# Reading a Nanobody Interface, One Mutation at a Time

The target is the DUF4332 domain-containing protein from *Chara braunii*.

Target sequence: MKVEELSGVGPVNAVKLRQAAQITTPSELLDRCATIRGRRDIKERTGIKKKVLLDWVKTADLFRIKGLGPHFSELLKQTGVSTVRELRYREGNELLQKMKALNEERRVTRRQPTLDLVRHWIDQSRRLVDVVEFPSNFCK

Starting nanobody: DVQLQESGGGLVQAGGSLRLSCAASGSPISDYVKGWWRQAPGKEREFVARISAGGTTYLADSVKGRFTISIDSAENTLALQMNRLKPEDTAVYYCFAARFNDYWGQGTQVTVSS

Predicted structure:
């Protein structure tokens, strides 16, 4: 999976990430940018703002979940669930209904997710270790 | 990739101490979120302790004040010092390291007799 699969990266930022930081995949972006220090380093190398890097890191975090691809992850983010940590605390049926309602309005995905699929995502999220470090002001 | 191997498990009487070690190879353990989970027979795995890649430590409420987690970057090892052990601490203890992928050791048995 190429780093351009992260919504908002685009070809210009993909070149910056590759040439200045040797980042070509979402997993490499997460590995390098999960920490505050890592995002500072990549900002200095690439000129990409730390807030933007964090947004992409959150999407890459969701990609750790099997069966959760770019289109479903974009729909999920629109419900307010941006990370594995946030996903694990959701109720499966409630989350499904929010995703369906948003997708009816916005047509982010061709298929609606099923309840079984959403519950499978949540179960996986409970088994994954939290790896994204958030700035302290996010906790306030 | 990182490979993890636990050691230091064994049988100990209640109130005793044990030190678990986790040797990491292939990558510096300091670059990962790393720590320990445990699994008692018939129960789900439970979190014990972790150190974030940024160095912040977290311990489960059930082990606070009794367990200490540390790393030795020079030896590329993770340690869990377990003091005042109780029979309910009996479990297989697993070392983990995580970023995009999660890596786990094979586990080491800790048995606390009454």
């Amino acid at each position: 999976m190429k780093v351009e699969e992260l919504s908002g990266v685009g070809p210009v930022n993909a070149v910056k990430l590759r040439q200045a930081a040797q980042i070509t995949t979402p997993s490499e972006l997460l590995d390098r940018c999960a920490t505050i220090r890592g995002r500072r380093d990549i900002k200095e190398r690439t000129g990409i703002k730390k807030k933007v890097l964090l947004d992409w890191v959150k999407t890459a975090d969701l990609f750790r979940i099997k069966g959760l691809g770019p289109h479903f992850s974009e729909l999920l983010k629109q419900t307010g669930v941006s990370t594995v940590r946030e996903l694990r605390y959701r109720e499966g049926n409630e989350l499904l209904q929010k995703m369906k309602a948003l997708n009816e309005e916005r047509r982010v995905t061709r298929r609606q997710p099923t309840l079984d699929l959403v519950r499978h995502w949540i179960d996986q999220s409970r088994r994954l270790v939290d790896v994204v470090e958030f700035p302290s002001n996010f906790c306030k | 990739d990182v490979q993890l191997q636990e050691s230091g498990g064994g049988l100990v009487q209640a109130g005793g101490s044990l030190r678990l070690s986790c040797a990491a190879s292939g990558s510096p353990i300091s670059d990962y979120v790393k720590g320990w989970w445990r699994q008692a027979p018939g129960k789900e795995r439970e979190f014990v302790a972790r150190i974030s890649a940024g160095g912040t430590t977290y311990l489960a409420d059930s082990v606070k004040g009794r367990f200490t987690i540390s790393i030795d970057s020079a030896e590329n090892t993770l340690a869990l010092q377990m003091n005042r052990l109780k029979p309910e601490d009996t479990a297989v203890y697993y070392c983990f390291a995580a970023r995009f992928n999660d890596y786990w050791g094979q586990g080491t048995q800790v048995t606390v007799s009454s």

Nothing here was measured in a lab: the structures are computed, and each effect is called from how a structure prediction model scores the interface. Residues are numbered sequentially along each chain.

## 1. A98->L

What happens when the small alanine at position 98, in the binder's CDR3, becomes a leucine? The mutant is predicted to bind far more weakly, so the starting design remains the parent. In the parent, A98 rests against V129, in a loop of the target. With L98 the model no longer settles on a trustworthy placement of the two proteins, so no new contacts can be read. Leucine is greasy enough for a valine neighbor, so the likelier problem is its size: the space beside V129 may suit only a small side chain.

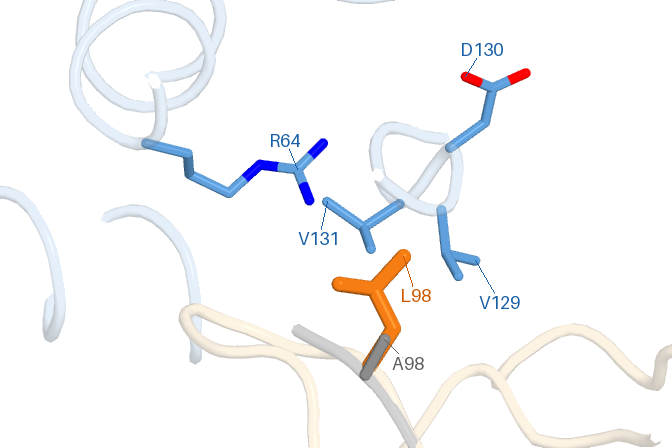
Close-up of A98->L, with the variant laid onto the earlier design's pose: old side chain gray, new one orange, and target residues R64, V129, D130 and V131 blue. Throughout, dashed lines are the polar contacts of just the one model drawn; the text counts only contacts that most of the models share.

## 2. V33->Y

Can CDR1 position 33 take a large aromatic side chain in place of valine? Predicted binding is sharply reduced, and the parent stays as it was. V33 lies against the target's V129 and V131, a small greasy patch. Y33 leaves the model without a dependable pose, so its contacts are unknown. Tyrosine is much bulkier than valine, and crowding is a reasonable guess at the cause.

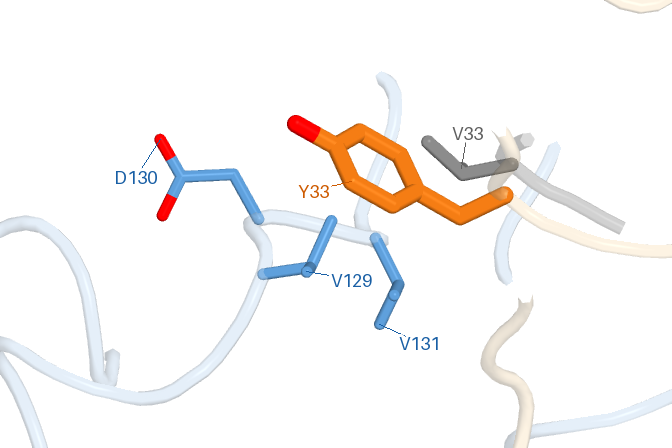
Close-up of V33->Y, with the variant laid onto the earlier design's pose, beside target residues V129, D130 and V131.

## 3. V33->T

What if the same position keeps its size but gains some polarity? With threonine at 33, the design is predicted to bind more tightly, and it becomes the new parent. The contacts only partly show why. T33 still touches V129 but gives up V131, while W37, a framework residue of the binder, now packs against the target's R127. Threonine is about as big as valine, so it should avoid the crowding suspected for tyrosine; the source of the gain itself remains unclear.

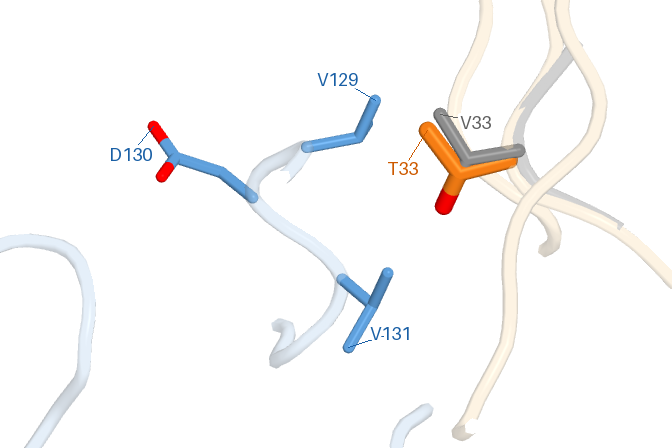
Close-up of V33->T beside target residues V129, D130 and V131.

## 4. F100->H

Does CDR3 position 100 do better with a polar ring than with a greasy one? Yes: predicted binding is improved, and H100 is carried forward. F100 packs on S27, L30, F63 and R64 of the target, and its backbone hydrogen-bonds to D31. H100 loses the contacts with L30, F63 and R64 but keeps S27 and the backbone bond, and its side chain adds a hydrogen bond to D31. Elsewhere, the binder's D102 now touches V129, while its R50 comes close to the target's R85, a pairing of like charges that should not help. The inference is that a polar ring suits acidic D31 well enough to repay the lost greasy contacts.

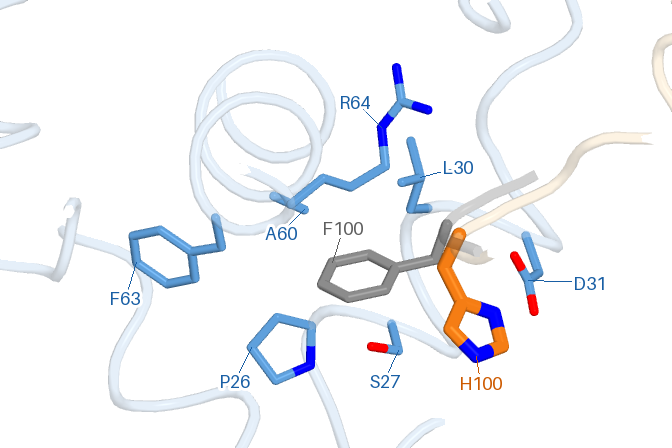
Close-up of F100->H beside target residues P26, S27, L30, D31, A60, F63 and R64.

## 5. T56->M

Is there anything to gain at CDR2 position 56 from a longer side chain? The model says so: this mutant is predicted to bind more tightly than the parent and takes its place. T56 has hardly any contact with the target's E133, whereas M56 packs against it. Methionine is longer and more flexible than threonine, so extra reach is the simplest explanation.

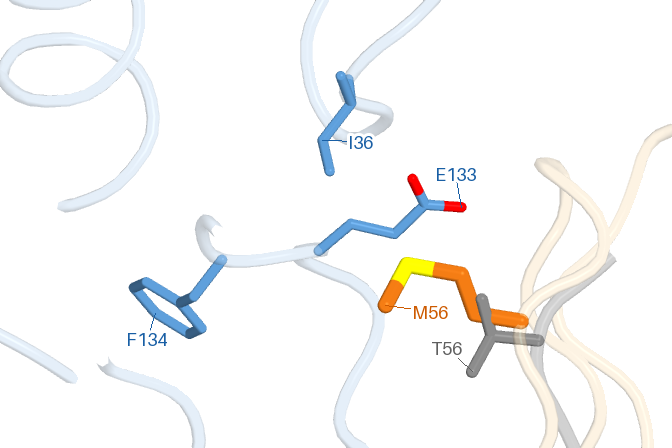
Close-up of T56->M beside target residues I36, E133 and F134.

## 6. S52->P

How does CDR2 position 52 respond to proline? Badly: predicted binding falls by a wide margin, and the mutation is dropped. In the parent, S52 packs on the target's E133 and hydrogen-bonds to it. No reliable pose emerges with P52, so what replaces those contacts cannot be seen. Proline's side chain cannot form a hydrogen bond, and losing the one to E133 probably contributes.

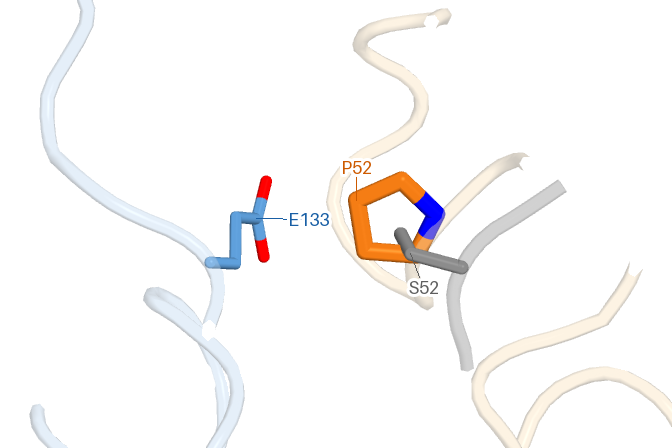
Close-up of S52->P beside target residue E133.

## 7. H100->N

If polarity helps at position 100, will asparagine serve as well as histidine? It does not; the mutant is predicted to bind much more weakly, and H100 stays in the parent. H100 packs on S27 and D31 and hydrogen-bonds to D31 through both its backbone and its side chain. For N100 the model offers no pose worth trusting. Asparagine is polar too, but smaller and without a ring, which suggests that polarity alone is not enough here.

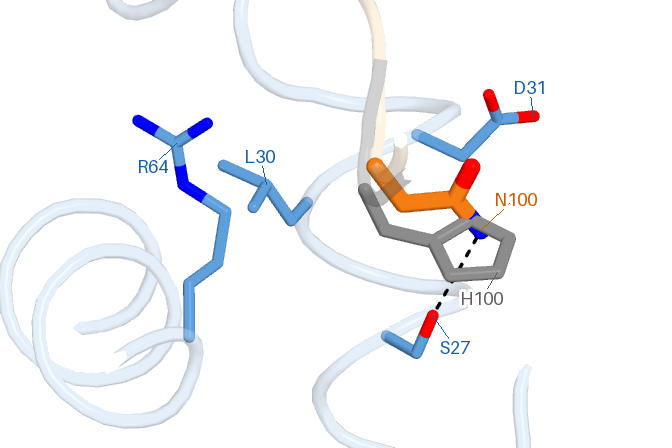
Close-up of H100->N beside target residues S27, L30, D31 and R64.

## 8. H100->F

Would phenylalanine be welcome back at position 100, now that T56 has become M56? No, predicted binding is reduced, though not as drastically as with asparagine, and the parent is kept. F100 recovers its packing on L30, F63 and R64, and its backbone still bonds to D31, but the side-chain hydrogen bond to D31 is gone. Again more greasy contact does not make up for it, in line with the idea that this spot favors a ring that is also polar.

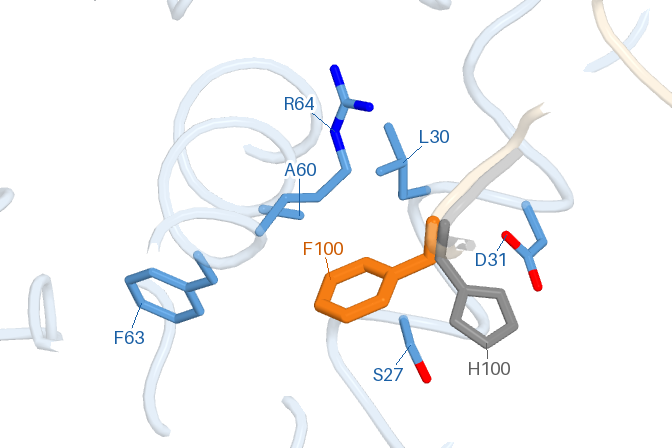
Close-up of H100->F beside target residues S27, L30, D31, A60, F63 and R64.

## 9. T33->R

Could a long, positively charged side chain work at CDR1 position 33? Predicted binding drops steeply, and T33 remains. In the current parent, T33 packs on the target's V131. R33 yields no pose the model is confident in. Arginine is both far larger than threonine and charged, a doubtful match for a valine; as tyrosine also fails here, size is the shared suspect.

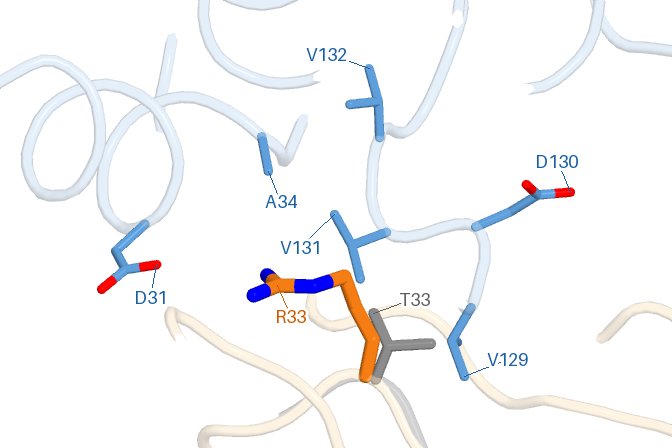
Close-up of T33->R, with the variant laid onto the earlier design's pose, beside target residues D31, A34, V129, D130, V131 and V132.

## 10. D102->A

What does the aspartate at CDR3 position 102 contribute? Trimming it to alanine leaves a design predicted to bind far more weakly, so the parent keeps D102. That residue forms a salt bridge with the target's R64 and also packs on V129. With A102 the predicted complex is too uncertain to read. Alanine has neither charge nor hydrogen-bonding ability in its side chain, so the loss of polar contact is a plausible cause.

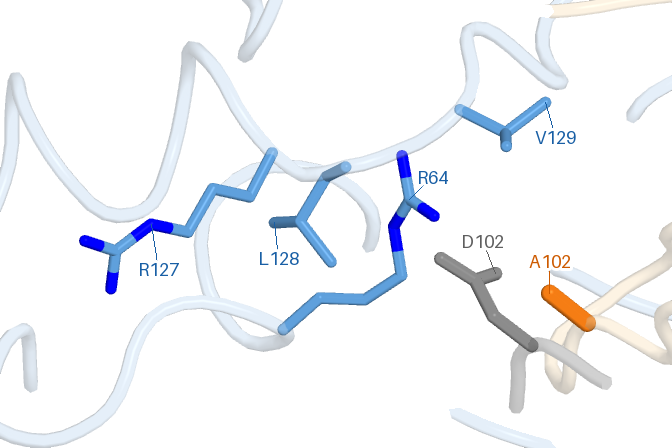
Close-up of D102->A beside target residues R64, R127, L128 and V129.

## 11. S52->K

E133 is acidic, so would a lysine at position 52 improve on serine? On the contrary, predicted binding is greatly reduced, and S52 stays. This is a puzzling result, because K52 gains contacts: it packs on D130, V132 and E133, forms a salt bridge with D130, and its side chain hydrogen-bonds to the backbone of V132. Against that, serine's hydrogen bond to E133 is lost, and K52 sits close to R85, which carries the same charge. Those losses may matter, but the contacts do not fully account for so large a drop.

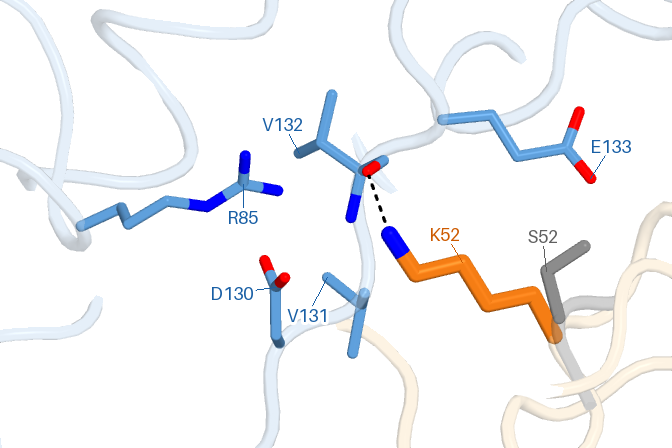
Close-up of S52->K beside target residues R85, D130, V131, V132 and E133.

## 12. D102->Q

Alanine fails at position 102, but must the residue there be charged? Apparently not: with glutamine, predicted binding is improved, and Q102 enters the parent. The salt bridge with R64 disappears. In its place, the Q102 side chain hydrogen-bonds to the backbone of R127 and V129 and packs on L128 and V129. W37 also gains contact with L128 and V129. Glutamine is neutral but still polar, so hydrogen bonding seems to be what this position needs, more than negative charge.

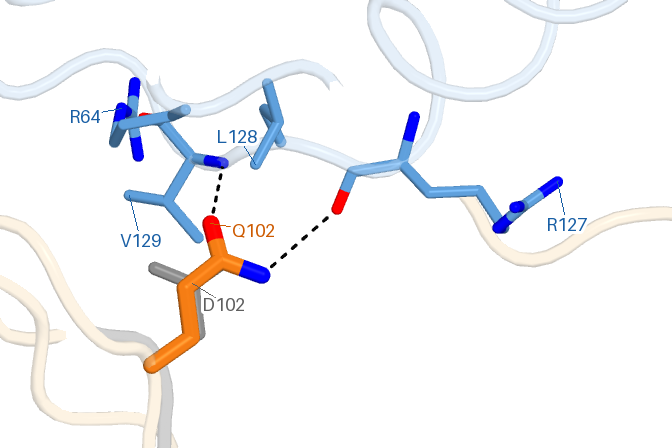
Close-up of D102->Q beside target residues R64, R127, L128 and V129.

## 13. A98->M

Might methionine, slimmer and more flexible than leucine, fit at position 98? It is predicted to bind far more weakly than the parent, and A98 is retained. As before, A98 packs on V129, and the larger replacement leaves no credible pose to inspect. Two greasy but bulky side chains have now failed here, which strengthens the inference that size is the obstacle.

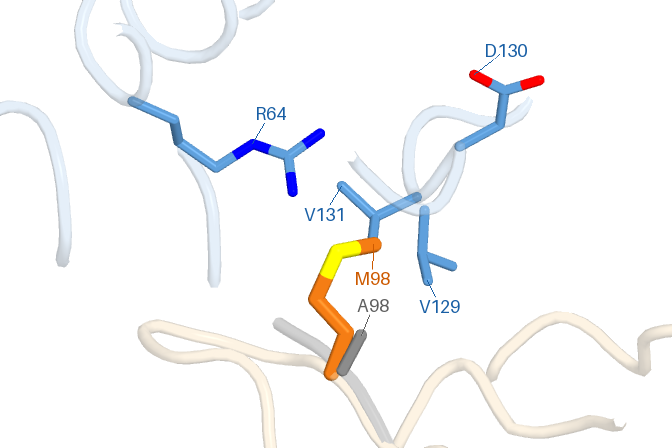
Close-up of A98->M, with the variant laid onto the earlier design's pose, beside target residues R64, V129, D130 and V131.

## 14. F96->K

Does CDR3 position 96 need its aromatic ring? Swapping phenylalanine for lysine cuts predicted binding severely, and the parent is unchanged. F96 packs on V129, and the model gives K96 no confident placement. A charged side chain is a poor substitute for a greasy ring against valine, which probably explains the result.

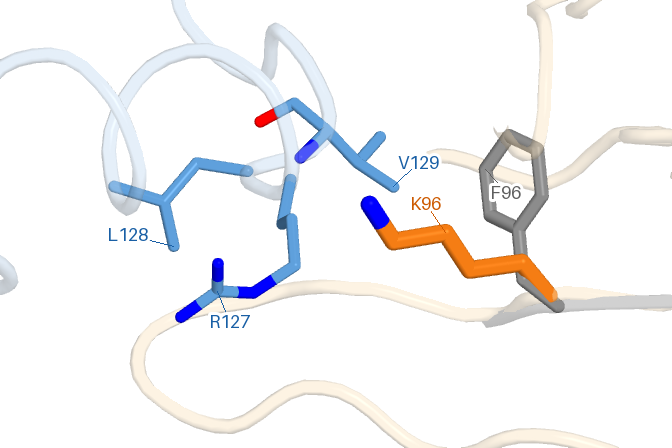
Close-up of F96->K, with the variant laid onto the earlier design's pose, beside target residues R127, L128 and V129.

## 15. S52->R

Does arginine fare any better than lysine at position 52? It does not; the mutant is predicted to bind much more weakly, and S52 holds its place. R52 still packs on E133, and its side chain hydrogen-bonds to the backbone of D130 and V132, but serine's bond to E133 is lost. So are W37's contacts with L128 and V129 and the salt bridge between the binder's R50 and D130. A large side chain here may disturb its neighbors.

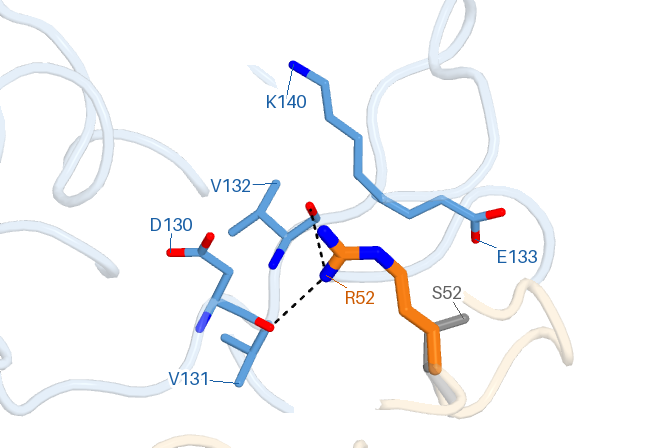
Close-up of S52->R beside target residues D130, V131, V132, E133 and K140.

## The best design

The overall best is the parent from step 12, carrying V33->T + F100->H + T56->M + D102->Q. It is predicted to bind far more tightly than the starting design, and its modelled interface is confident.

Final nanobody: DVQLQESGGGLVQAGGSLRLSCAASGSPISDYTKGWWRQAPGKEREFVARISAGGMTYLADSVKGRFTISIDSAENTLALQMNRLKPEDTAVYYCFAARHNQYWGQGTQVTVSS

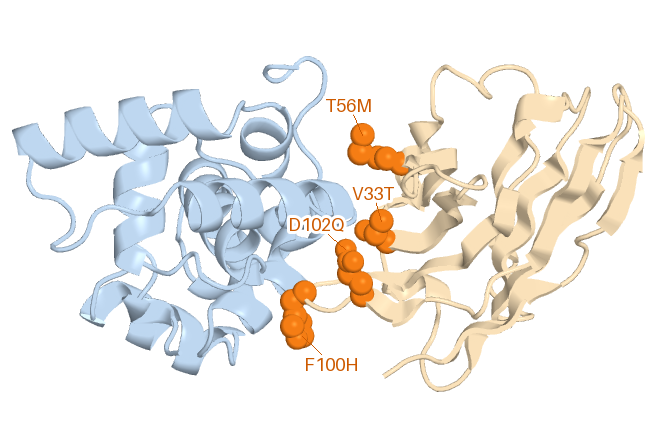
The whole final complex, with the target pale blue, the binder pale orange, and the side chains that differ from the start shown as orange spheres.

## What this target wants from a binder

The predictions favor a binder that follows the shape of the target's 128–133 loop and also reaches D31. Around V129 and V131, they favor a small side chain at 33, with threonine ahead of valine, and alanine at 98; the bulkier replacements tried at both positions fare badly. F96 also lies against V129, and lysine is a poor stand-in for it.

Facing D31, position 100 favors histidine, a ring that can also hydrogen-bond; phenylalanine offers only the ring and asparagine only the polarity. At 102, a side chain that hydrogen-bonds to the loop's backbone looks best, and alanine is to be avoided. Near E133, serine at 52 and methionine at 56 are favored. Proline, lysine and arginine all do poorly at 52, even when the positive ones find new partners, so adding charge beside an acidic residue is no guarantee of a gain.

W37, R50, G54, R99 and W104 also touch the target in the final model, but none was mutated, so their individual importance remains open.